The target is a nuclear transport factor 2 family protein from Actinomycetes.

Target sequence: MSETDELAQLGATVEALAAKVRALEDQVEIAQLVAQYGPAVDSGSGEAAAALWTEDGVFDAIPHLRMEGRDGIVGMVHGSGHQSVIHNGCGHVLTAPHVVVDGDHATGRSHALHLRWDAEAGRFWVFQVSANTWRWVRT

Starting nanobody, numbered sequentially along the chain: QVQLVESGGGLVQPGGSLRLSCAASRSIENLLSVGWYRQAPGKERESVASHYGNGYTNYADSVKGRFTISRDNAKNTVYLQMNSLKPEDTAVYYCTTYDEMTGEASWGQGTQVTVSS

Backbone model:
Amino acid sequence: MSETDELAQLGATVEALAAKVRALEDQVEIAQLVAQYGPAVDSGSGEAAAALWTEDGVFDAIPHLRMEGRDGIVGMVHGSGHQSVIHNGCGHVLTAPHVVVDGDHATGRSHALHLRWDAEAGRFWVFQVSANTWRWVRT
Amino acid sequence: QVQLVESGGGLVQPGGSLRLSCAASRSIENLLSVGWYRQAPGKERESVASHYGNGYTNYADSVKGRFTISRDNAKNTVYLQMNSLKPEDTAVYYCTTYDEMTGEASWGQGTQVTVSS
Repeated sequence: MSETDELAQLGATVEALAAKVRALEDQVEIAQLVAQYGPAVDSGSGEAAAALWTEDGVFDAIPHLRMEGRDGIVGMVHGSGHQSVIHNGCGHVLTAPHVVVDGDHATGRSHALHLRWDAEAGRFWVFQVSANTWRWVRT
Repeated sequence: QVQLVESGGGLVQPGGSLRLSCAASRSIENLLSVGWYRQAPGKERESVASHYGNGYTNYADSVKGRFTISRDNAKNTVYLQMNSLKPEDTAVYYCTTYDEMTGEASWGQGTQVTVSS
């Protein structure tokens, strides 16, 4: 193999490795985004929750809740309905998502456990288990 | 559970207006959402307007700029002001609420809106 052929092969290898690193970095970044959701909504931190979405992002819980954009998410978190749930004790525990990255986009699936405090029993209980579908974009 | 009773439907000419009311049997103040759906003959029920939390509202694209949802928590009543009505708006309109605390959705029996010359 000529020296020129070796340099071309090394260049191709570096490009392939850089692509793999970007894909792994995306997986980690997505995991960090998902991990922030529960704490943000459970603490009533509407701006922190909304920051996890793009400006045109959508939260869609068919059929009863669809929020478009960050203002919609802030409105939901700060609303008296959600604040009542927080004040009685709740937890949103999200499972690690299965994530498929494709360029500047990713899709994924996970479960979420919605836990509620039962003051009489002195324990949390599982109010709801949901199946979540995610779409992420690189900004 | 919340019982919901709609009123204000009727027959109206294109370009006209109607105001729907929805009386709730209990407080609506702490519900996650209140809203309006509609169902035209042969079609699936679709969301029209929703009112959440601290005043955030959401509208179907087909009604934006023409319809306005509001609520009066003191009267436990949800309203839908419908302006510039079109024949495509003909449907049964349903009031709905969702209580995040219980996970319970409630639906009214519906009120007919007919837009016809």

All structures and effects on binding described here are computed predictions, not measurements.

Trial 1 makes the mutations G53->T, Y98->K, T102->Q and A105->E in the nanobody, and predicted affinity falls. In the starting design, Y98 and A105 of CDR3 both rest against target H64, while G53 and T102 only graze target S80 and F127, respectively. The variant cannot be placed on the target with confidence, so its contacts are unknown. Replacing a ring and a methyl group with charged side chains may deprive the histidine of its packing partners, although any of the mutations could be responsible. The starting sequence remains the working design.

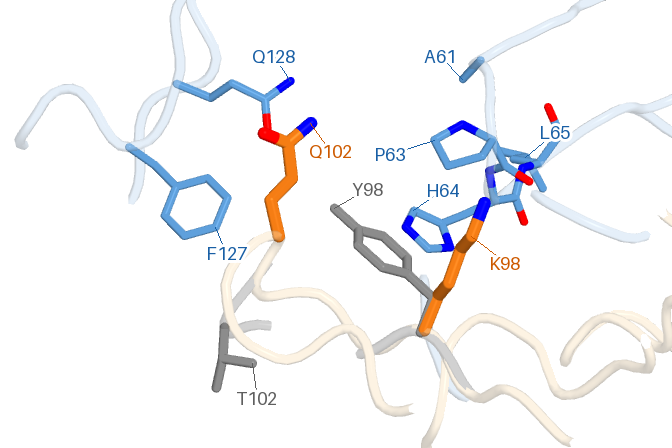
T102->Q and Y98->K, with the variant laid onto the earlier pose near target H64, L65 and F127; old side chains are gray, new ones orange and target residues blue. Dashes in these pictures mark polar contacts in a single prediction; the text goes by what most predictions agree on, which may be fewer bonds.

Trial 2 combines E29->K, N30->K, Y98->L and E100->Q, giving a nanobody that is less likely to bind, by the model. Beforehand, the backbone of binder E29 hydrogen-bonds to target S80, N30 lies loosely beside the same helix, and E100 bonds to target H82 and, through its backbone, to R116. No reliable pose emerges afterwards. The shift towards positive charge may be unfavorable, as may the loss of the ring against target H64, but the effects cannot be separated. The variant is discarded.

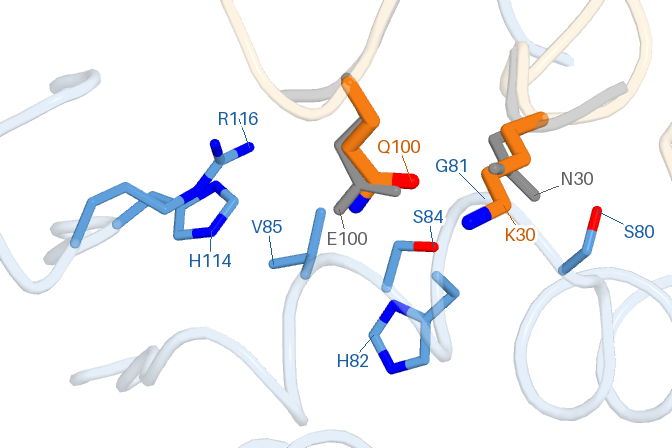
E100->Q and N30->K beside target S80, H82, S84, V85 and R116.

Trial 3 introduces N30->D, L31->T, S50->Y and N58->S. The modelled interface improves greatly. Binder S50 has no steady contact, whereas Y50 reaches the target strand, packing on L65 and hydrogen-bonding to the backbone of H64. Binder D30 takes over from E29 in making a backbone bond to target S80, while T31 and S58 remain peripheral.

The nanobody also shifts, bringing its S47 against target R66 and its Y52 against target G72 and G75, while binder S33 and Y37 lose their bonds to the target backbone. Y50 is a plausible source of the gain, since tyrosine offers both a broad face and a hydroxyl at a distance serine cannot span, but it is not tested alone. All four mutations enter the working design.

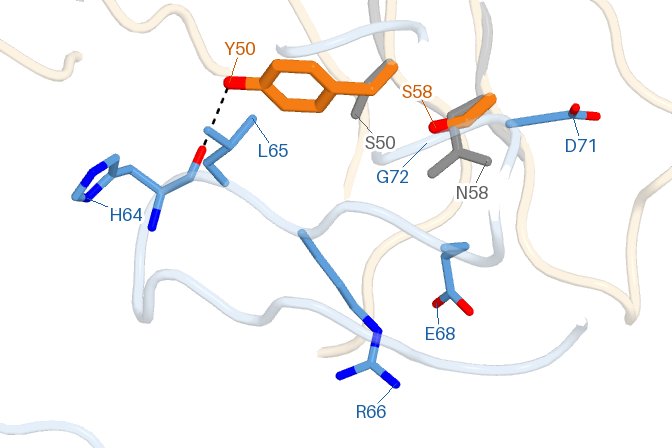
N58->S and S50->Y, with the old binder laid onto the new pose, near target H64, L65, R66, E68 and D71.

With Y52->L, Y59->L, Y98->M and E100->D in trial 4, predicted affinity falls steeply. In the working design, binder Y52 covers target M67, G72, G75 and M76, Y98 lies on target H64 and L65, and E100 engages target G81, H82, V85 and R116. Binder Y59 hardly reaches the target. The model finds no convincing arrangement for the variant, perhaps because two well-packed rings disappear just as the side chain at position 100 is shortened. None of the mutations is kept.

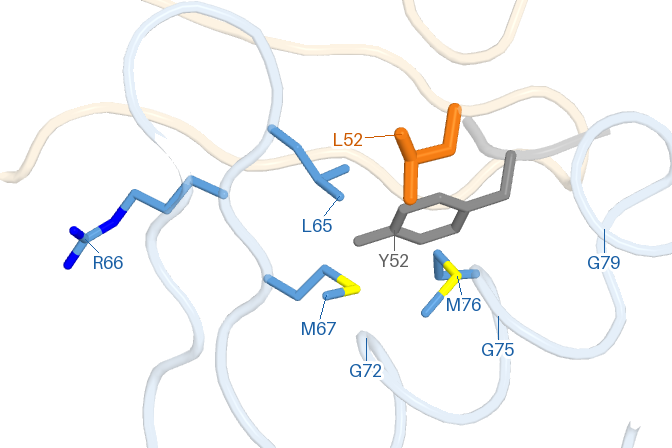
Y52->L among target L65, M67, G72, G75 and M76.

Trial 5 tests S33->D, E100->Q and A105->G, and the resulting design is more likely to bind, by the model. The mutated sites do little to explain this. Binder D33 only brushes target L65, and G105 gives up the packing of alanine on target H64. Binder Q100 retains its contact with target G81 and its backbone bond to R116, but loses the hydrogen bonds that glutamate makes to H82. The visible gain is at binder Y50, which now packs on target R66 and also bonds to the backbone of L65 and R66. A closer fit along this strand may outweigh the local losses. All three mutations are carried forward.

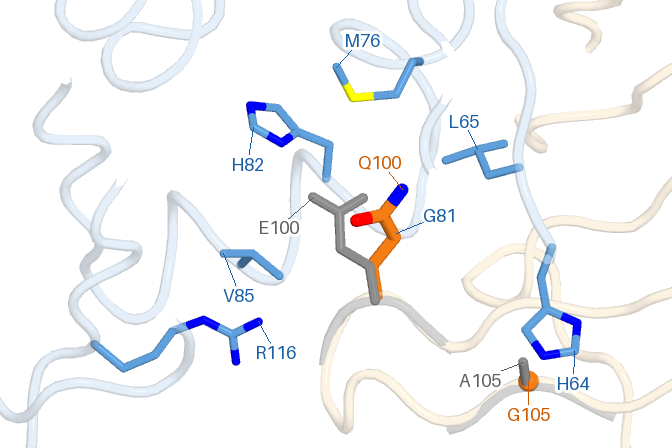
E100->Q and A105->G with target H64, G81, H82, V85 and R116.

In trial 6, the mutations are Y52->L, N54->T and S106->L, and the modelled interface deteriorates severely. Binder N54 ordinarily hydrogen-bonds to target S80 and the backbone of H78, whereas S106 has only a glancing contact with target H64. Without a dependable pose for the variant, the cause must be inferred. Threonine lacks the amide of asparagine, and branched leucine may fit less well than a flat ring over target G72 and G75, where the absence of side chains exposes the helix backbone. The working design is unchanged.

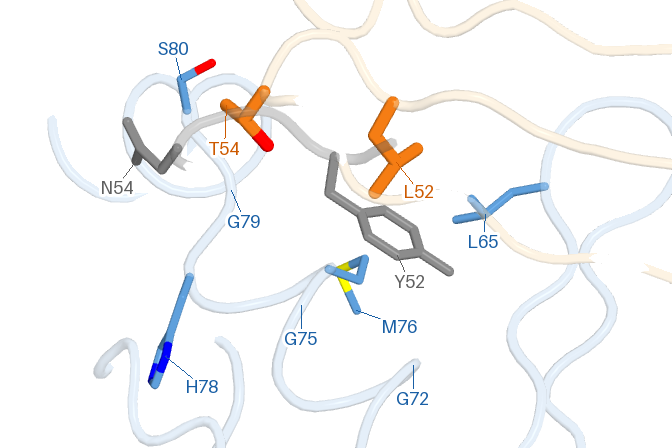
Y52->L and N54->T next to target G72, G75, M76, H78 and S80.

Trial 7 pairs three reversions, T31->L, Y50->S and Q100->E, with M101->Q. Predicted affinity falls. Binder L31 gains packing on target S80 and E100 on target H82, but S50 keeps none of the tyrosine's bonds to the strand. Binder Q101 preserves the backbone bond to target R116 while losing the packing of methionine on S84 and V85, consistent with a polar amide being a poorer partner for valine. Hydrogen bonds from binder S47 to target E68 and from binder T96 to target H64 also disappear. The losses at positions 50 and 101 may both contribute, and the variant is set aside.

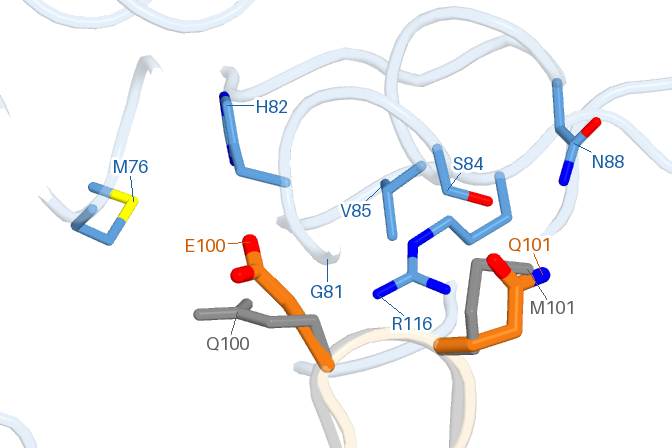
Q100->E and M101->Q near target H82, S84, V85 and R116.

The single mutation of trial 8, G103->S, leaves predicted affinity about the same. Where glycine merely skims target F127, serine packs on it and hydrogen-bonds to target Q128, and binder Y37 gains a contact with target H64. These additions bring no clear benefit, possibly because a bond at the rim of an interface largely replaces one to water. The working design keeps G103.

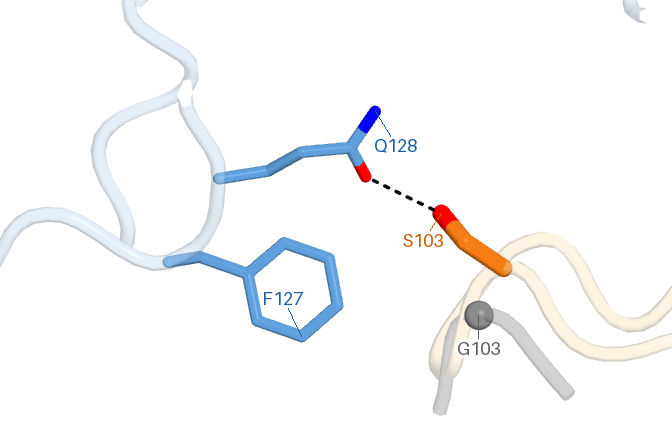
G103->S beside target F127 and Q128.

Trial 9 applies D30->W, Y50->A, G53->S and S58->G. By the model, this variant is far less likely to bind, and its position on the target is uncertain. Alanine cannot reproduce the hydrogen bonds or broad packing of binder Y50 along target H64 to R66, and glycine removes the side chain of binder S58, a residue that rests on target D71. Added bulk at binder positions 30 and 53 could also crowd target S80. The result agrees with an important role for Y50 without proving it, and the mutations are dropped.

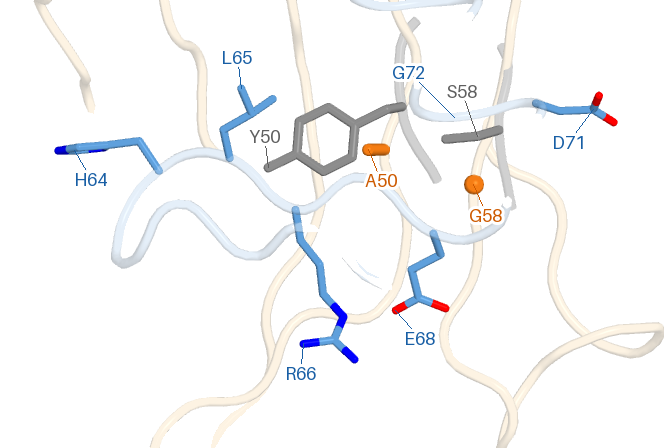
Y50->A and S58->G with target H64, L65, R66 and D71.

Trial 10 changes only Y52->F, and the modelled interface is about as good as before. Phenylalanine still packs on target M67, G75 and M76, exchanges G72 for L65, and keeps the main-chain hydrogen bond with S80. Binder D30 and Y37 pick up further contacts. The hydroxyl at position 52 therefore appears dispensable, and comparison with the leucine variants suggests that the ring is the useful part, although those carry other mutations too. Y52 stays in the working design.

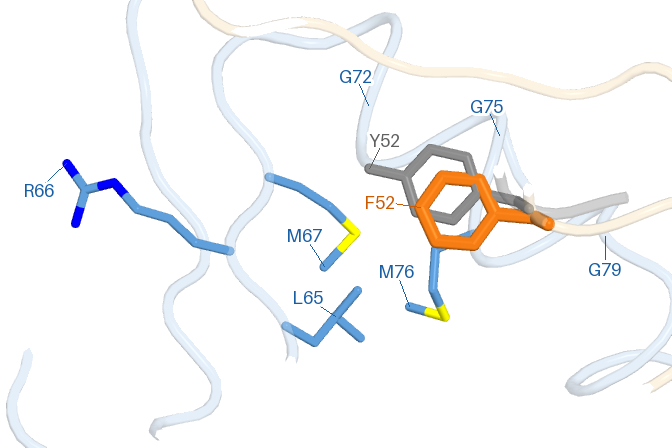
Y52->F among target L65, M67, G72, G75 and M76.

After Y56->H, Y59->D and T102->I in trial 11, predicted affinity is essentially unchanged. Histidine occupies the same patch as binder Y56, on target G75 and H78, suggesting that a smaller ring suffices there. Binder D59 and I102 remain at the margins, near target E68 and F127. Elsewhere, gains and losses seem to balance: binder D33 and Y52 settle on target L65, for example, while binder Y50 and N54 lose bonds to the backbone of target R66 and H78. The variant is not adopted.

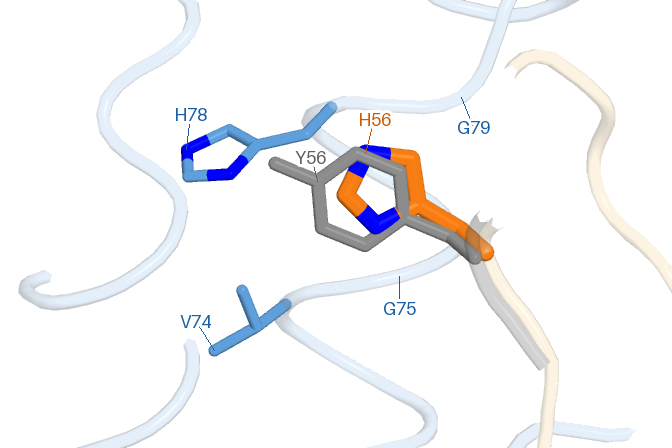
Y56->H beside target V74, G75, H78 and G79.

Trial 12 introduces Y56->W, S58->K and S106->D, and the modelled interface deteriorates sharply. Locally, the larger side chains touch more of the target, W56 adding target V74 and K58 adding target G72, while D106 stays peripheral. Along the strand, however, binder S47 loses its contacts with target R66 and E68, and binder Y50 loses its bond to the backbone of target L65. One interpretation is that extra bulk against the helix eases the nanobody away from the strand. The working design is retained.

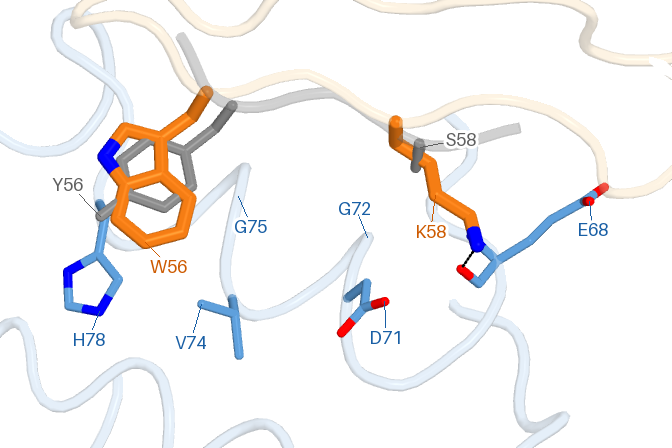
Y56->W and S58->K near target D71, G72, V74, G75 and H78.

Trial 13 consists of Y59->M alone. Predicted affinity rises. Methionine, like tyrosine, scarcely reaches target E68, so direct contact does not explain the gain. The differences lie elsewhere: binder D33 and Y52 pack on target L65, Y52 replaces Y50 in bonding to the backbone of target R66, and binder S47 loses its bond to target E68. The mutation may subtly alter how CDR2 is seated, though similar packing on L65 brings no net gain in trial 11. M59 joins the working design.

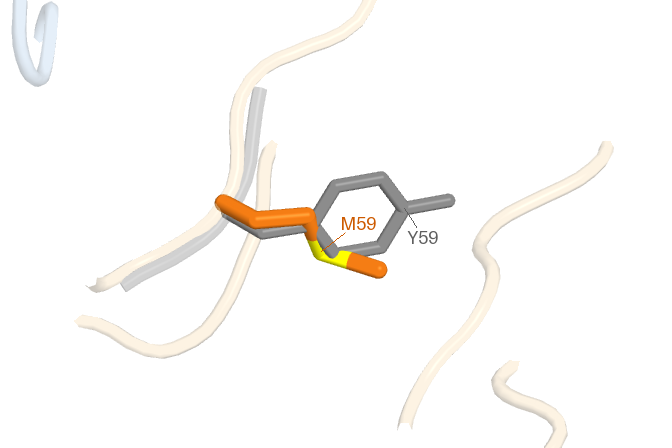
Y59->M, with no target residue close enough to be drawn.

Trial 14 makes D33->S, Y50->S and S58->Y, leaving the nanobody much less likely to bind, by the model. Binder Y58 packs on target E68 and G72 and hydrogen-bonds to E68, but neither new serine holds a steady contact. The hold of binder D33 on target L65 and of Y50 on target H64 to R66 is thus lost, and binder Y52 and N54 also shed contacts. Gains at position 58, and at binder T31 and Q100, apparently cannot make up for releasing the strand. These mutations are not carried forward.

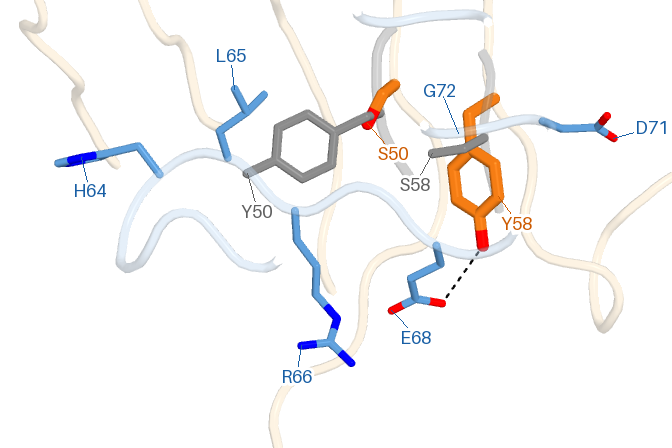
S58->Y and Y50->S with target H64, L65, R66, E68 and G72.

In trial 15, Y52->T, S58->Y, T96->N and Q100->T are made together, and predicted affinity falls a long way. In the working design, binder Y52 bridges the target strand and helix, T96 hydrogen-bonds to target H64, and Q100 lies against target G81 and H82. The variant yields no trustworthy pose. Threonine is probably too small to cover the surface beneath Y52, though the other mutations may add to the damage, and the working design stands.

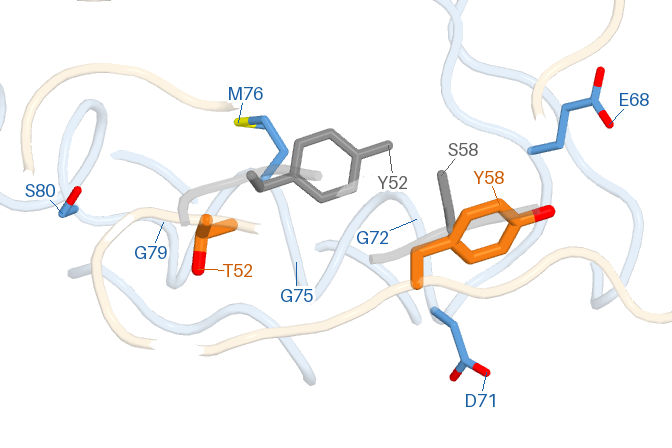
Y52->T and S58->Y near target E68, D71, G72, G75 and M76.

The best design overall is that of trial 13, which carries N30->D, L31->T, S33->D, S50->Y, N58->S, Y59->M, E100->Q and A105->G. Its interface is predicted with confidence, and by the model it is far more likely to bind than the starting nanobody.

Final sequence: QVQLVESGGGLVQPGGSLRLSCAASRSIEDTLDVGWYRQAPGKERESVAYHYGNGYTSMADSVKGRFTISRDNAKNTVYLQMNSLKPEDTAVYYCTTYDQMTGEGSWGQGTQVTVSS

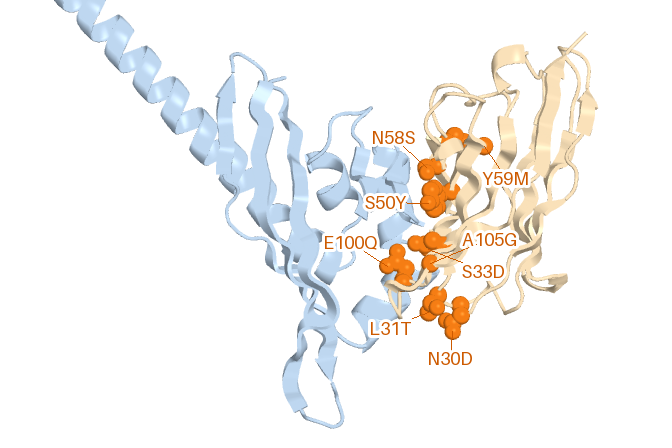
The final complex, with the target pale blue, the binder pale orange and side chains that differ from the start shown as orange spheres.

Against this target, the predictions favor a binder that holds both the strand around target H64 to M67 and the neighboring helix, chiefly through aromatic residues in CDR2. Tyrosine suits binder position 50, where it combines packing with hydrogen bonds to the strand backbone. Position 52 appears to need a flat ring, either tyrosine or phenylalanine, over the target's glycines and methionines, and position 56 accepts tyrosine or histidine. The favored designs keep binder N54 beside target H78 and S80 and a small serine at position 58, while methionine at position 59 seems to help indirectly. In CDR3, they keep T96 and Y98 against target H64, Q100 and M101 in backbone bonds with target R116, and the nonpolar side chain of M101 on target S84 and V85. Binder D30, D33, S47 and W107 complete the modelled interface.

The predictions disfavor small residues at binder position 50, nonaromatic ones at 52 or 98, and bulky ones at 58, although each of these lessons comes from mutations made in combination. Extra contacts at the rim offer little in the model, and new contacts on the helix do not appear to repay a weakened hold on the strand.